The target is 2,3-diketo-5-methylthio-1-phosphopentane phosphatase from Mesangiospermae.

Target sequence: MSNNIVIIFDFDKTIIDCDSDNWLIDELGFTDLFNQLLPTMPWNSVMDKMMMEFHSNGVTIEEIEKVLQRIPIHHRIIPAIKSAHALGCDLRIVSDANMFYIETILKHLGISECFSEINSNPGYVNQEGRVRISPYHDFNKASHGCNNVCPPNMCKGLIIDKIKNTIYDGDNKRFIYLGDGAGDYCPSLRFKERDFVMPRKNFPVWDLICKDPSLVKAEIHGWCDGEELEQILIQLINKIIIEDNVQFIATDCKLQTLSIHVLESLPKALPVGP

Starting minibinder sequence: MTTKEKIIKLMRKYKNSGFIVDGKLKFSVLFEAKNYPAPKELYELVKELFKEKGLDEDDELPVSEM

In silico complex, binder last:
């Protein structure tokens, strides 16, 4: 069963309950070296260098995977994702983590099949058994060109534009965007009045939106933890499904295919939405 | 905790190191960066560090001297 809802999730501090880079560094015991290197180069570059340091110190891919697989996740996140998928929503990830972390974690959690597309920094294991991480936008070649609050390696707003252009269906798609960080602000500006954004309260994206909420055209629904995330997300999905059914019936009335009796029989059996 | 240690902690929290150019902290980049401005909390700590070092907003601080 498919619907016209596209749900786009940030990963760190949205699906998982921490930052995956910091988690891996600290759990492997490389905190001091990372802190020493952090002020010397861009974040994405430090992370690729840390992968070299792991490898040089004999840390195996298996050990890295085990650390990633025990990353904290709120117990309501997996049910929320599975419910949204079962309701026919198109689920996607747009993340400033990397493909290696995200694929490893989603596979372990048994929810890889729920997502139709993942956009993140390239990440893979090379022939030497070393993780390699590179920037989504190659800032060594050129700026991505966005003048919003976007890090040099990734403008999530441009990724949202690409997604919208790729799946455009005459404005029939409805979007829900969830995130927490400063990098989630730019994408929040890319949606229309019929869409929804779910910024995490008291995180950087919330502070940026609150400076001038009128710049965000989409309906704003703040959340705090995974319990509230699930509640709001399911309510928004049900709201959209009901609204789309009402609009469909109204269009049929204009084509003279709908009677008054059909209006009285609108799908009241659907779960109550927001 | 030293001011340096607090700054590194916030750089990790916010994934923000754009104010570091060519191995030097540049205070002016910190609050006027078009692409990735620092959170207020990080801005205030870097300002405190510059004050501790006897530097003003136009100065640069090599990362080795943090």
């Amino acid at each position: 069963m498919s619907n016209n809802i596209v749900i786009i999730f940030d990963f760190d501090k949205t699906i998982i309950d921490c930052d995956s880079d910091n988690w891996l560094i600290d759990e492997l015991g490389f905190t001091d070296l990372f802190n020493q290197l952090l002020p010397t180069m861009p974040w994405n570059s430090v992370m690729d260098k840390m992968m070299m340091e792991f490898h040089s110190n004999g840390v195996t891919i298996e050990e890295i995977e085990k650390v990633l697989q025990r990353i904290p996740i709120h117990h309501r996140i997996i049910p929320a994702i599975k419910s949204a998928h079962a309701l026919g929503c198109d689920l996607r990830i747009v993340s400033d983590a990397n493909m290696f972390y995200i694929e490893t974690i989603l596979k372990h959690l048994g929810i890889s099949e729920c997502f139709s597309e993942i956009n993140s920094n390239p990440g893979y294991v090379n022939q030497e058994g070393r993780v390699r991480i590179s920037p989504y936008h190659d800032f060594n070649k050129a700026s991505h060109g966005c003048n919003n609050v976007c890090p040099p390696n990734m403008c999530k707003g441009l990724i949202i534009d690409k997604i919208k252009n790729t799946i455009y269906d005459g404005d029939n798609k409805r979007f829900i965007y969830l995130g927490d960080g400063a990098g989630d602000y730019c994408p929040s500006l890319r949606f229309k009045e019929r869409d929804f954004v779910m910024p995490r309260k008291n995180f950087p994206v919330w502070d940026l939106i609150c400076k001038d909420p009128s710049l965000v055209k989409a309906e704003i629904h703040g959340w705090c933890d995974g319990e509230e995330l699930e509640q709001i997300l399911i309510q928004l999905i049900n709201k959209i499904i009901i609204e789309d059914n009402v609009q469909f019936i109204a269009t049929d009335c204009k084509l003279q295919t709908l009677s008054i009796h059909v209006l009285e029989s609108l799908p009241k059996a659907l779960p109550v939405g927001p | 905790m030293t001011t340096k240690e607090k700054i590194i902690k916030l750089m990790r929290k916010y994934k923000n190191s754009g104010f570091i150019v060519d191995g030097k902290l540049k205070f002016s980049v910190l609050f006027e960066a078009k692409n990735y401005p620092a959170p207020k909390e990080l801005y205030e700590l870097v300002k405190e560090l510059f004050k501790e070092k006897g530097l003003d907003e136009d100065d640069e601080l090599p990362v080795s001297e943090m």

All structures here are computed, so every effect on binding is a prediction rather than a measurement.

## Variant 1

In the starting design, the first template, R12 of helix 1 forms a salt bridge with target D26, hydrogen-bonds to N22 and N35, and rests against F34 and L38. Binder S17, in a loop, grazes target M41, P42 and W43. What do R12H and S17Y do together?

They are predicted to weaken binding greatly, and the template stays. No reliable pose emerges. Histidine may lack arginine's reach and charge, or tyrosine may crowd the loop.

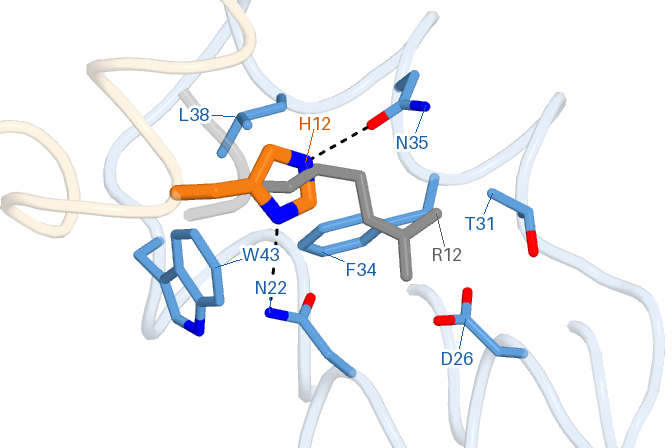
R12H, with the old side chain in gray, the new one in orange, and target residues including N22, D26 and N35 in blue. Throughout, dashed lines are the polar contacts of just the one model drawn; the text goes by what most predictions agree on, which may be fewer bonds.

## Variant 2

Binder K15 forms salt bridges with target D12, D19 and D21 and leans on W43. Binder Y36 lies against target C150 and P151. How do the loop mutations K15V and Y36V fare?

The predicted effect is about neutral, and neither is kept. V15 still touches target D19 and W43 without the salt bridges, while V36 only brushes target V149. The ion pairs may do little more than repay the cost of stripping water from their charges.

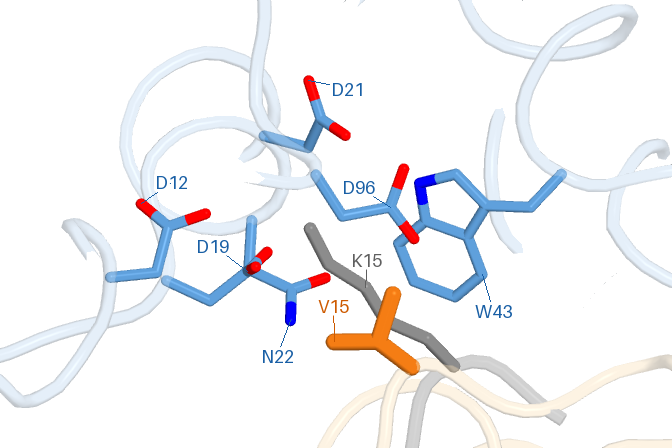
K15V beside target D12, D19, D21 and W43.

## Variant 3

Binder R12 engages target N22, D26 and N35, whereas the binder's loop residue P37 has no lasting contact. What follows from R12D with P37E?

This variant is expected to be a much weaker binder and is dropped. It cannot be placed on the target with confidence. A short, negative side chain near target D26 is a plausible cause, though losing proline could also loosen the loop.

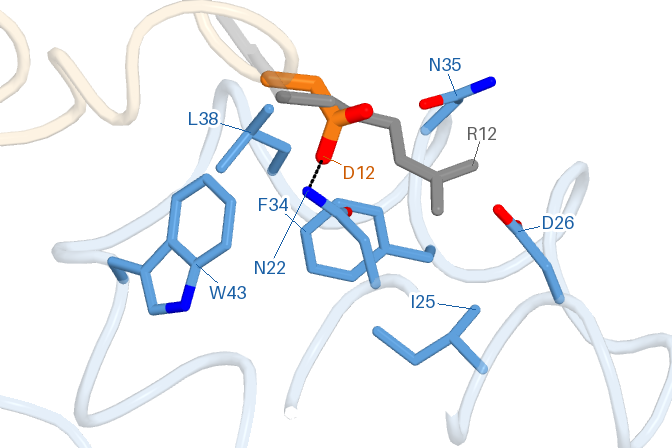
R12D among target N22, D26, F34 and N35.

## Variant 4

R12K keeps the positive charge at the binder position that pairs with target D26 and hydrogen-bonds to N22 and N35. How does lysine compare?

It is predicted to weaken binding, so arginine stays. K12 touches target F34, L38 and W43 and bonds to N35, but the links to N22 and D26 disappear. Charge alone seems insufficient: arginine's longer, forked side chain can serve several polar partners at once.

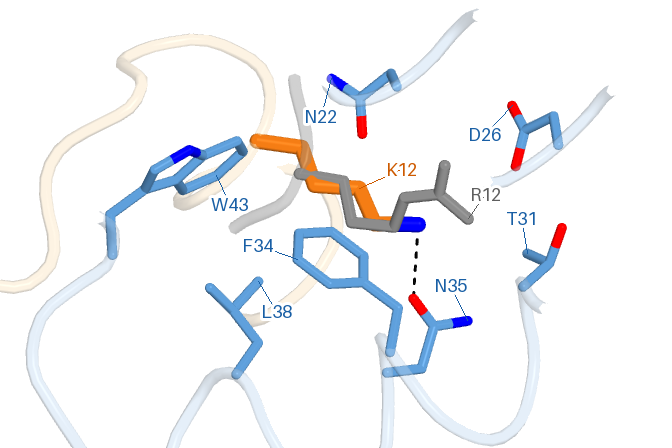
R12K with target N22, D26, F34, N35, L38 and W43.

## Variant 5

The binder's loop residue K34 only skims target N147. Does K34H make a difference?

Predicted binding is essentially unchanged, and the template keeps lysine. H34 finds no consistent partner on the target, and there is probably little to lose in so faint a contact.

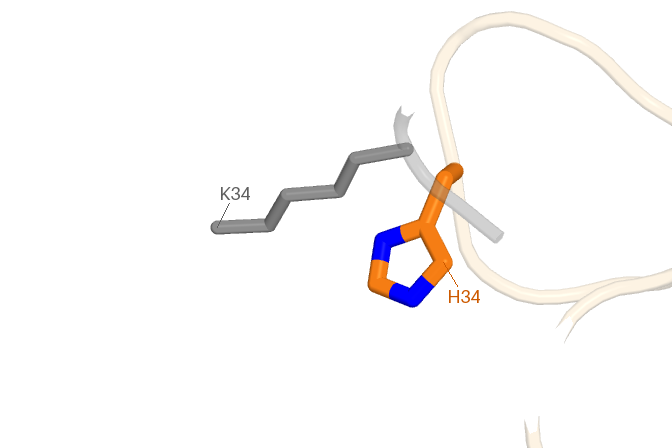
K34H, with the old binder laid onto the new pose and no target residue close enough to draw.

## Variant 6

Binder I20, in a loop, rests on target P39, while binder K34 lightly touches target N147. What is the effect of I20F with K34R?

The predicted effect is positive, and this variant becomes the template. F20 keeps the contact with target P39 and adds a hydrogen bond between their backbones, while R34 grazes target P152. Binder S17 now nestles against target L38 and P42 and bonds to the M41 backbone, although binder K15 loses its salt bridge to target D12. An aromatic ring suits proline's nonpolar face and may seat the loop better, but neither mutation is tested alone.

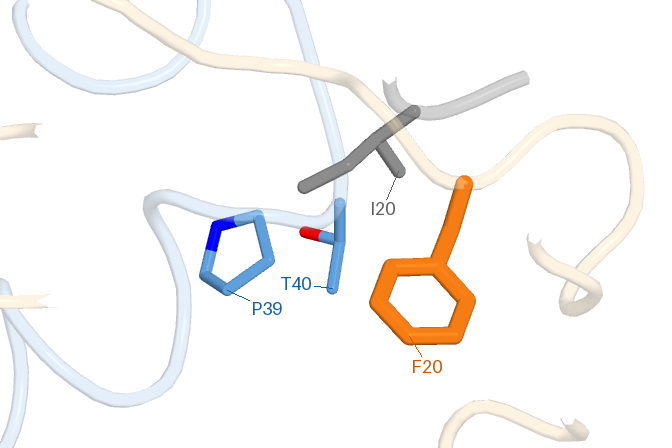
I20F next to target P39 and T40.

## Variant 7

The binder's loop residue N16 makes only glancing contact with target L38 and W43. What happens with the similarly shaped but charged side chain of N16D?

The mutation is expected to hurt and is not kept. D16 makes the same faint contacts, but binder G18 loses its backbone hydrogen bond to target P39. A negative charge may be unwelcome near the target aspartates that hold neighboring binder K15.

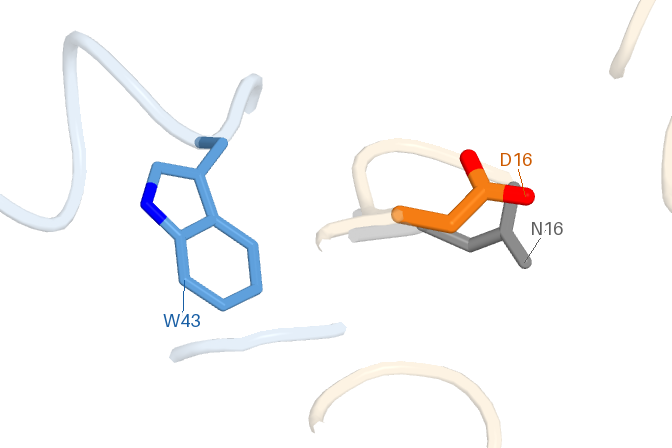
N16D near target W43.

## Variant 8

Binder N35, also in a loop, just reaches target P152. How does N35D affect binding?

It is predicted to weaken binding, leaving the template as it is. D35 gains a backbone hydrogen bond with target K211, and binder Y36 and P37 meet target L208 and D207, respectively. However, binder G18 loses its backbone bonds to target L38 and P39. The new contacts may come at the expense of more valuable ones.

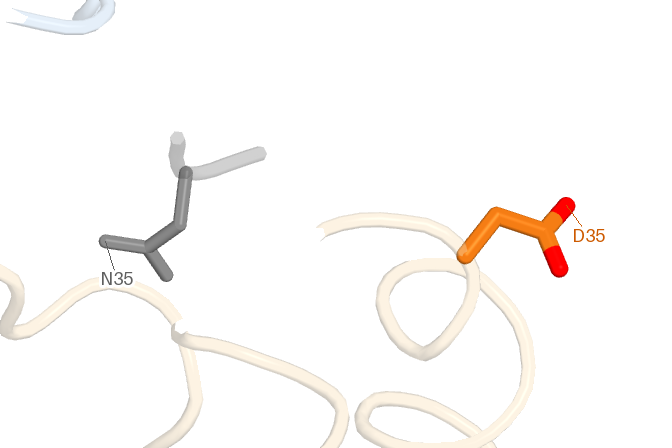
N35D, with the old binder overlaid on the new pose and no target residue within drawing range.

## Variant 9

L42 and K47 sit in the binder's helix 2, and neither holds a contact with the target. What comes of L42I and K47E?

The result is expected to be a weaker binder and is set aside. The new residues also lack steady contacts, yet backbone bonds from binder G18 and F19 to the target's L38–P39 segment vanish. An indirect effect on the fold is possible, but the local contacts offer no explanation.

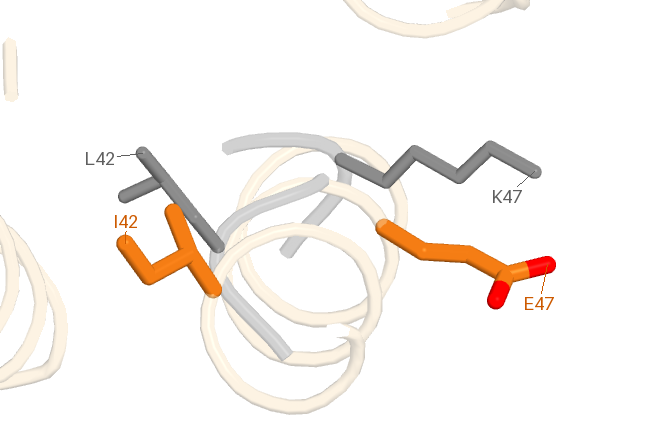
L42I and K47E, with no target residue near enough to show.

## Variant 10

In helix 1, binder R12 bonds to target N22, D26 and N35, and binder Y14 lies on target P204. Where do R12I and Y14H lead?

The predicted effect is strongly negative, and both are discarded. I12 touches target F34 and L38 but makes none of the polar links, while H14 still meets target P204. Losing arginine's network is the likelier cause, given R12K, although Y14H may contribute.

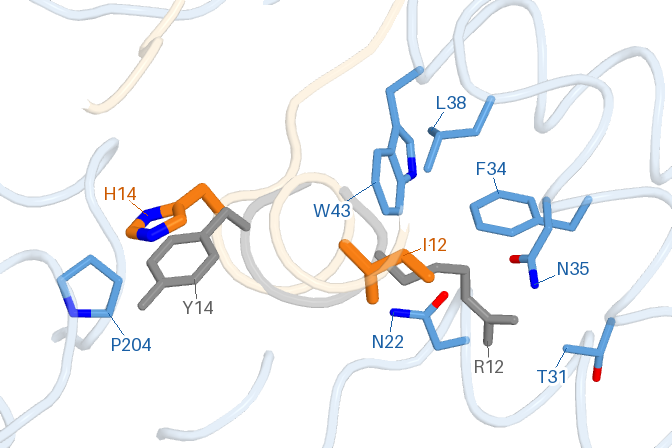
R12I and Y14H with target N22, F34, N35, L38 and P204.

## Variant 11

In the current template, binder Y36 hydrogen-bonds to target D96 and fits against P151, A182 and G183. What does Y36Q do?

Glutamine is expected to hurt, so tyrosine remains. Q36 trades those partners for target V149 and L208, and binder F20 loses its backbone bond to target P39. Tyrosine's broad ring and hydroxyl seem to suit this site. The earlier tolerance of Y36V alongside K15V may reflect a template in which Y36 lacks the bond to target D96.

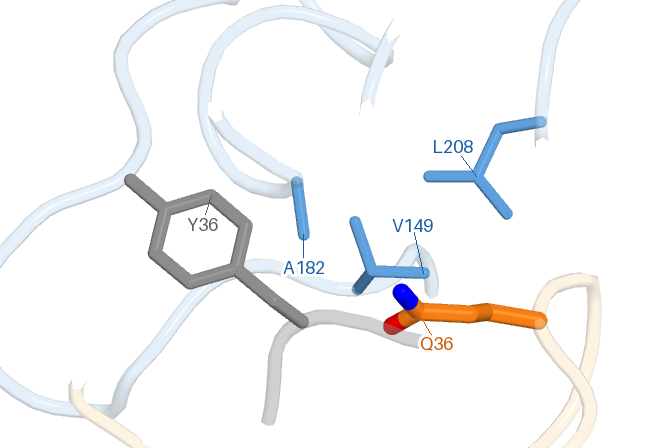
Y36Q near target V149, A182 and L208, with the old binder laid onto the new pose.

## Variant 12

Binder S17 sits against target L38, P42 and W43 and hydrogen-bonds to the backbones of M41 and W43. Binder R34 brushes target P152. How does S17A fare with the reversal R34K?

The pair is predicted to weaken binding and is not carried forward. A17 preserves the packing but loses the hydrogen bonds, and K34 has no stable contact. Binder G18, F19 and F20 also lose their backbone bonds to target P39. Serine's hydroxyl probably anchors this loop, though R34K may share the blame.

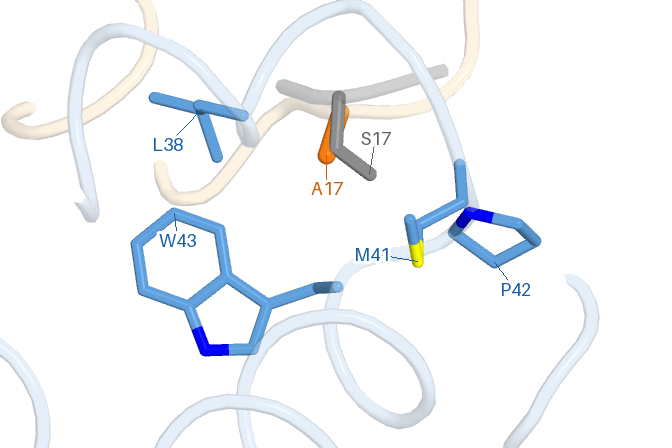
S17A among target L38, M41, P42 and W43.

## Variant 13

Binder N16 skims target L38 and W43, and binder N35 skims target P152. What happens when N16D and N35D are combined?

Their joint predicted effect is negative, as it is for each alone, and the template stands. D16 keeps its light contacts, D35 makes a backbone hydrogen bond with target K211, and binder G18 again loses its bond to target P39. Neither acid appears to offset the other's cost.

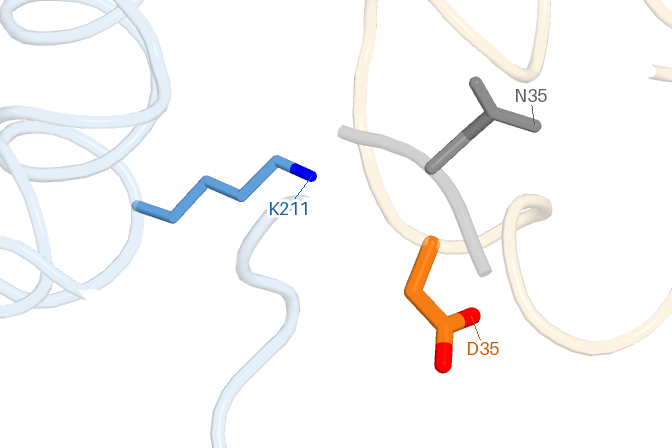
N35D beside target K211, with the old binder superimposed on the new pose.

## Variant 14

Binder V29 lies in a loop, with no persistent target contact. Does V29K matter?

It is predicted to strengthen binding and joins the template. K29 has no steady contact either, and binder K15 no longer presses against target D19, so the contacts do not explain the gain. Lysine might favor the binder's loop shape or add long-range attraction to acidic target residues.

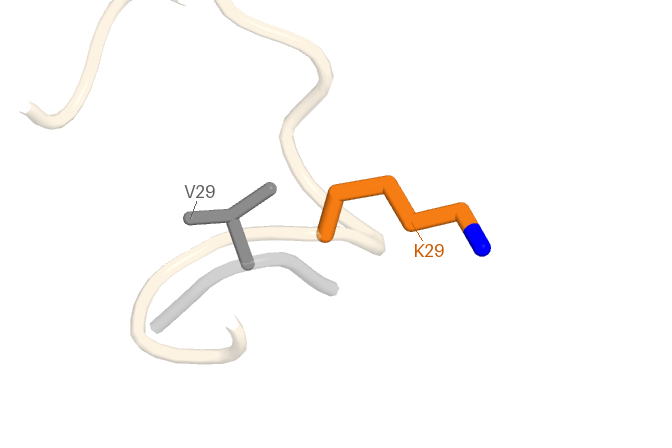
V29K, with no target residue close enough to appear.

## Variant 15

Binder S17 tucks against target L38, P42 and W43 while bonding to the M41 and W43 backbones. In the same loop, binder F19 shares a backbone hydrogen bond with target P39. What do S17L and F19Y bring?

Together they are expected to hurt, and neither is adopted. The pose shifts: Y19 spreads over target P39 through P42, but L17 has no lasting contact, and binder G18 loses its backbone bonds to target L38 and M41. Leucine lacks a hydroxyl and may be too bulky for serine's niche, although tyrosine could also drive the shift.

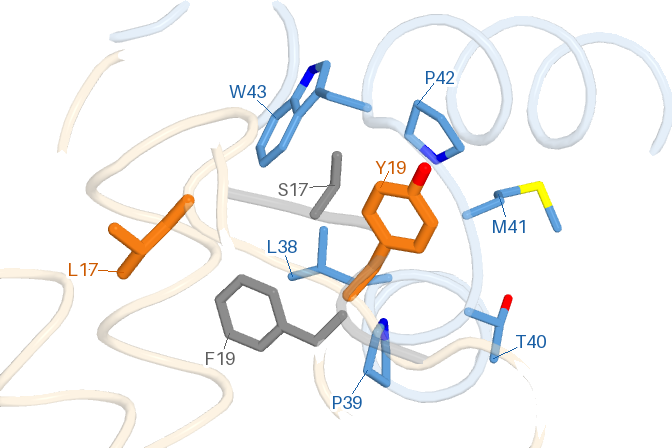
F19Y and S17L along target L38 through W43.

## Variant 16

Binder F20 lies against target P39 and bonds to its backbone, while binder R34 now rests on target P152. What is the result of F20E with R34K?

This variant is expected to be a far weaker binder, and the template is retained. E20 keeps the backbone bond but leans on target T40 instead of P39, and K34 loses hold of target P152. Glutamate is probably a poor cover for proline's nonpolar ring, though the two mutations' effects cannot be separated.

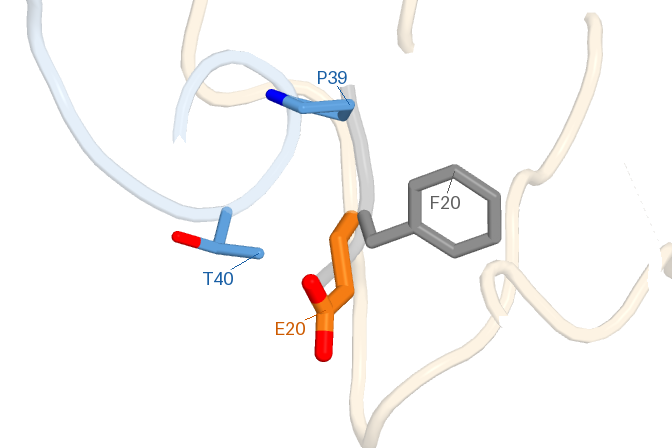
F20E beside target P39 and T40.

## What the target wants

The best design is variant 14, which carries I20F, V29K and K34R and is expected to be a much stronger binder than the starting design.

Final sequence: MTTKEKIIKLMRKYKNSGFFVDGKLKFSKLFEARNYPAPKELYELVKELFKEKGLDEDDELPVSEM

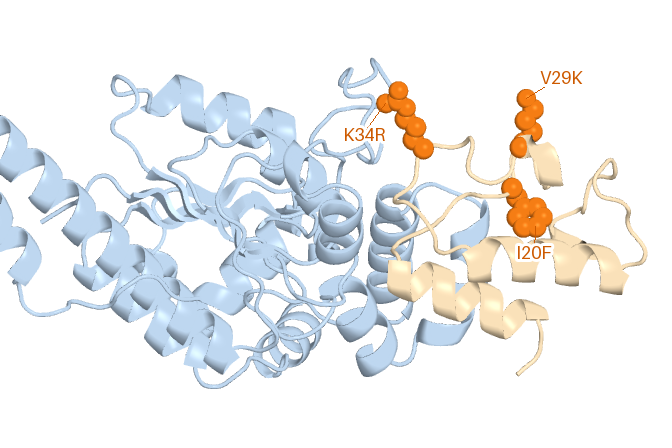
The final complex, with the target in pale blue, the binder in pale orange, and side chains that differ from the start as orange spheres.

The predictions most clearly favor arginine at binder position 12, where it links target N22, D26 and N35. Every variant that replaces it fares worse, even with lysine.

They also favor a binder loop that hugs target L38 through W43. This appears to call for a small hydrogen-bonding side chain such as serine at binder position 17, backbone bonds from G18 through F20, and a nonpolar side chain such as phenylalanine at 20. The evidence for positions 17 and 20 comes from paired mutations. Binder I8 and M11 add nonpolar contact around target P39 but are untested.

At binder position 36, the predictions prefer tyrosine to glutamine for reaching target D96, P151 and A182. Lysine is favored over valine at binder position 29 without direct contact, while arginine at 34 is supported only in combination. Binder K15 appears replaceable in the starting design, despite its salt bridges.

The predictions disfavor acids at binder positions 16 and 35, and probably acids at 12 and 20 and bulk at 17. They also generally disfavor new contacts gained at the cost of the binder loop's backbone bonds around target L38 and P39.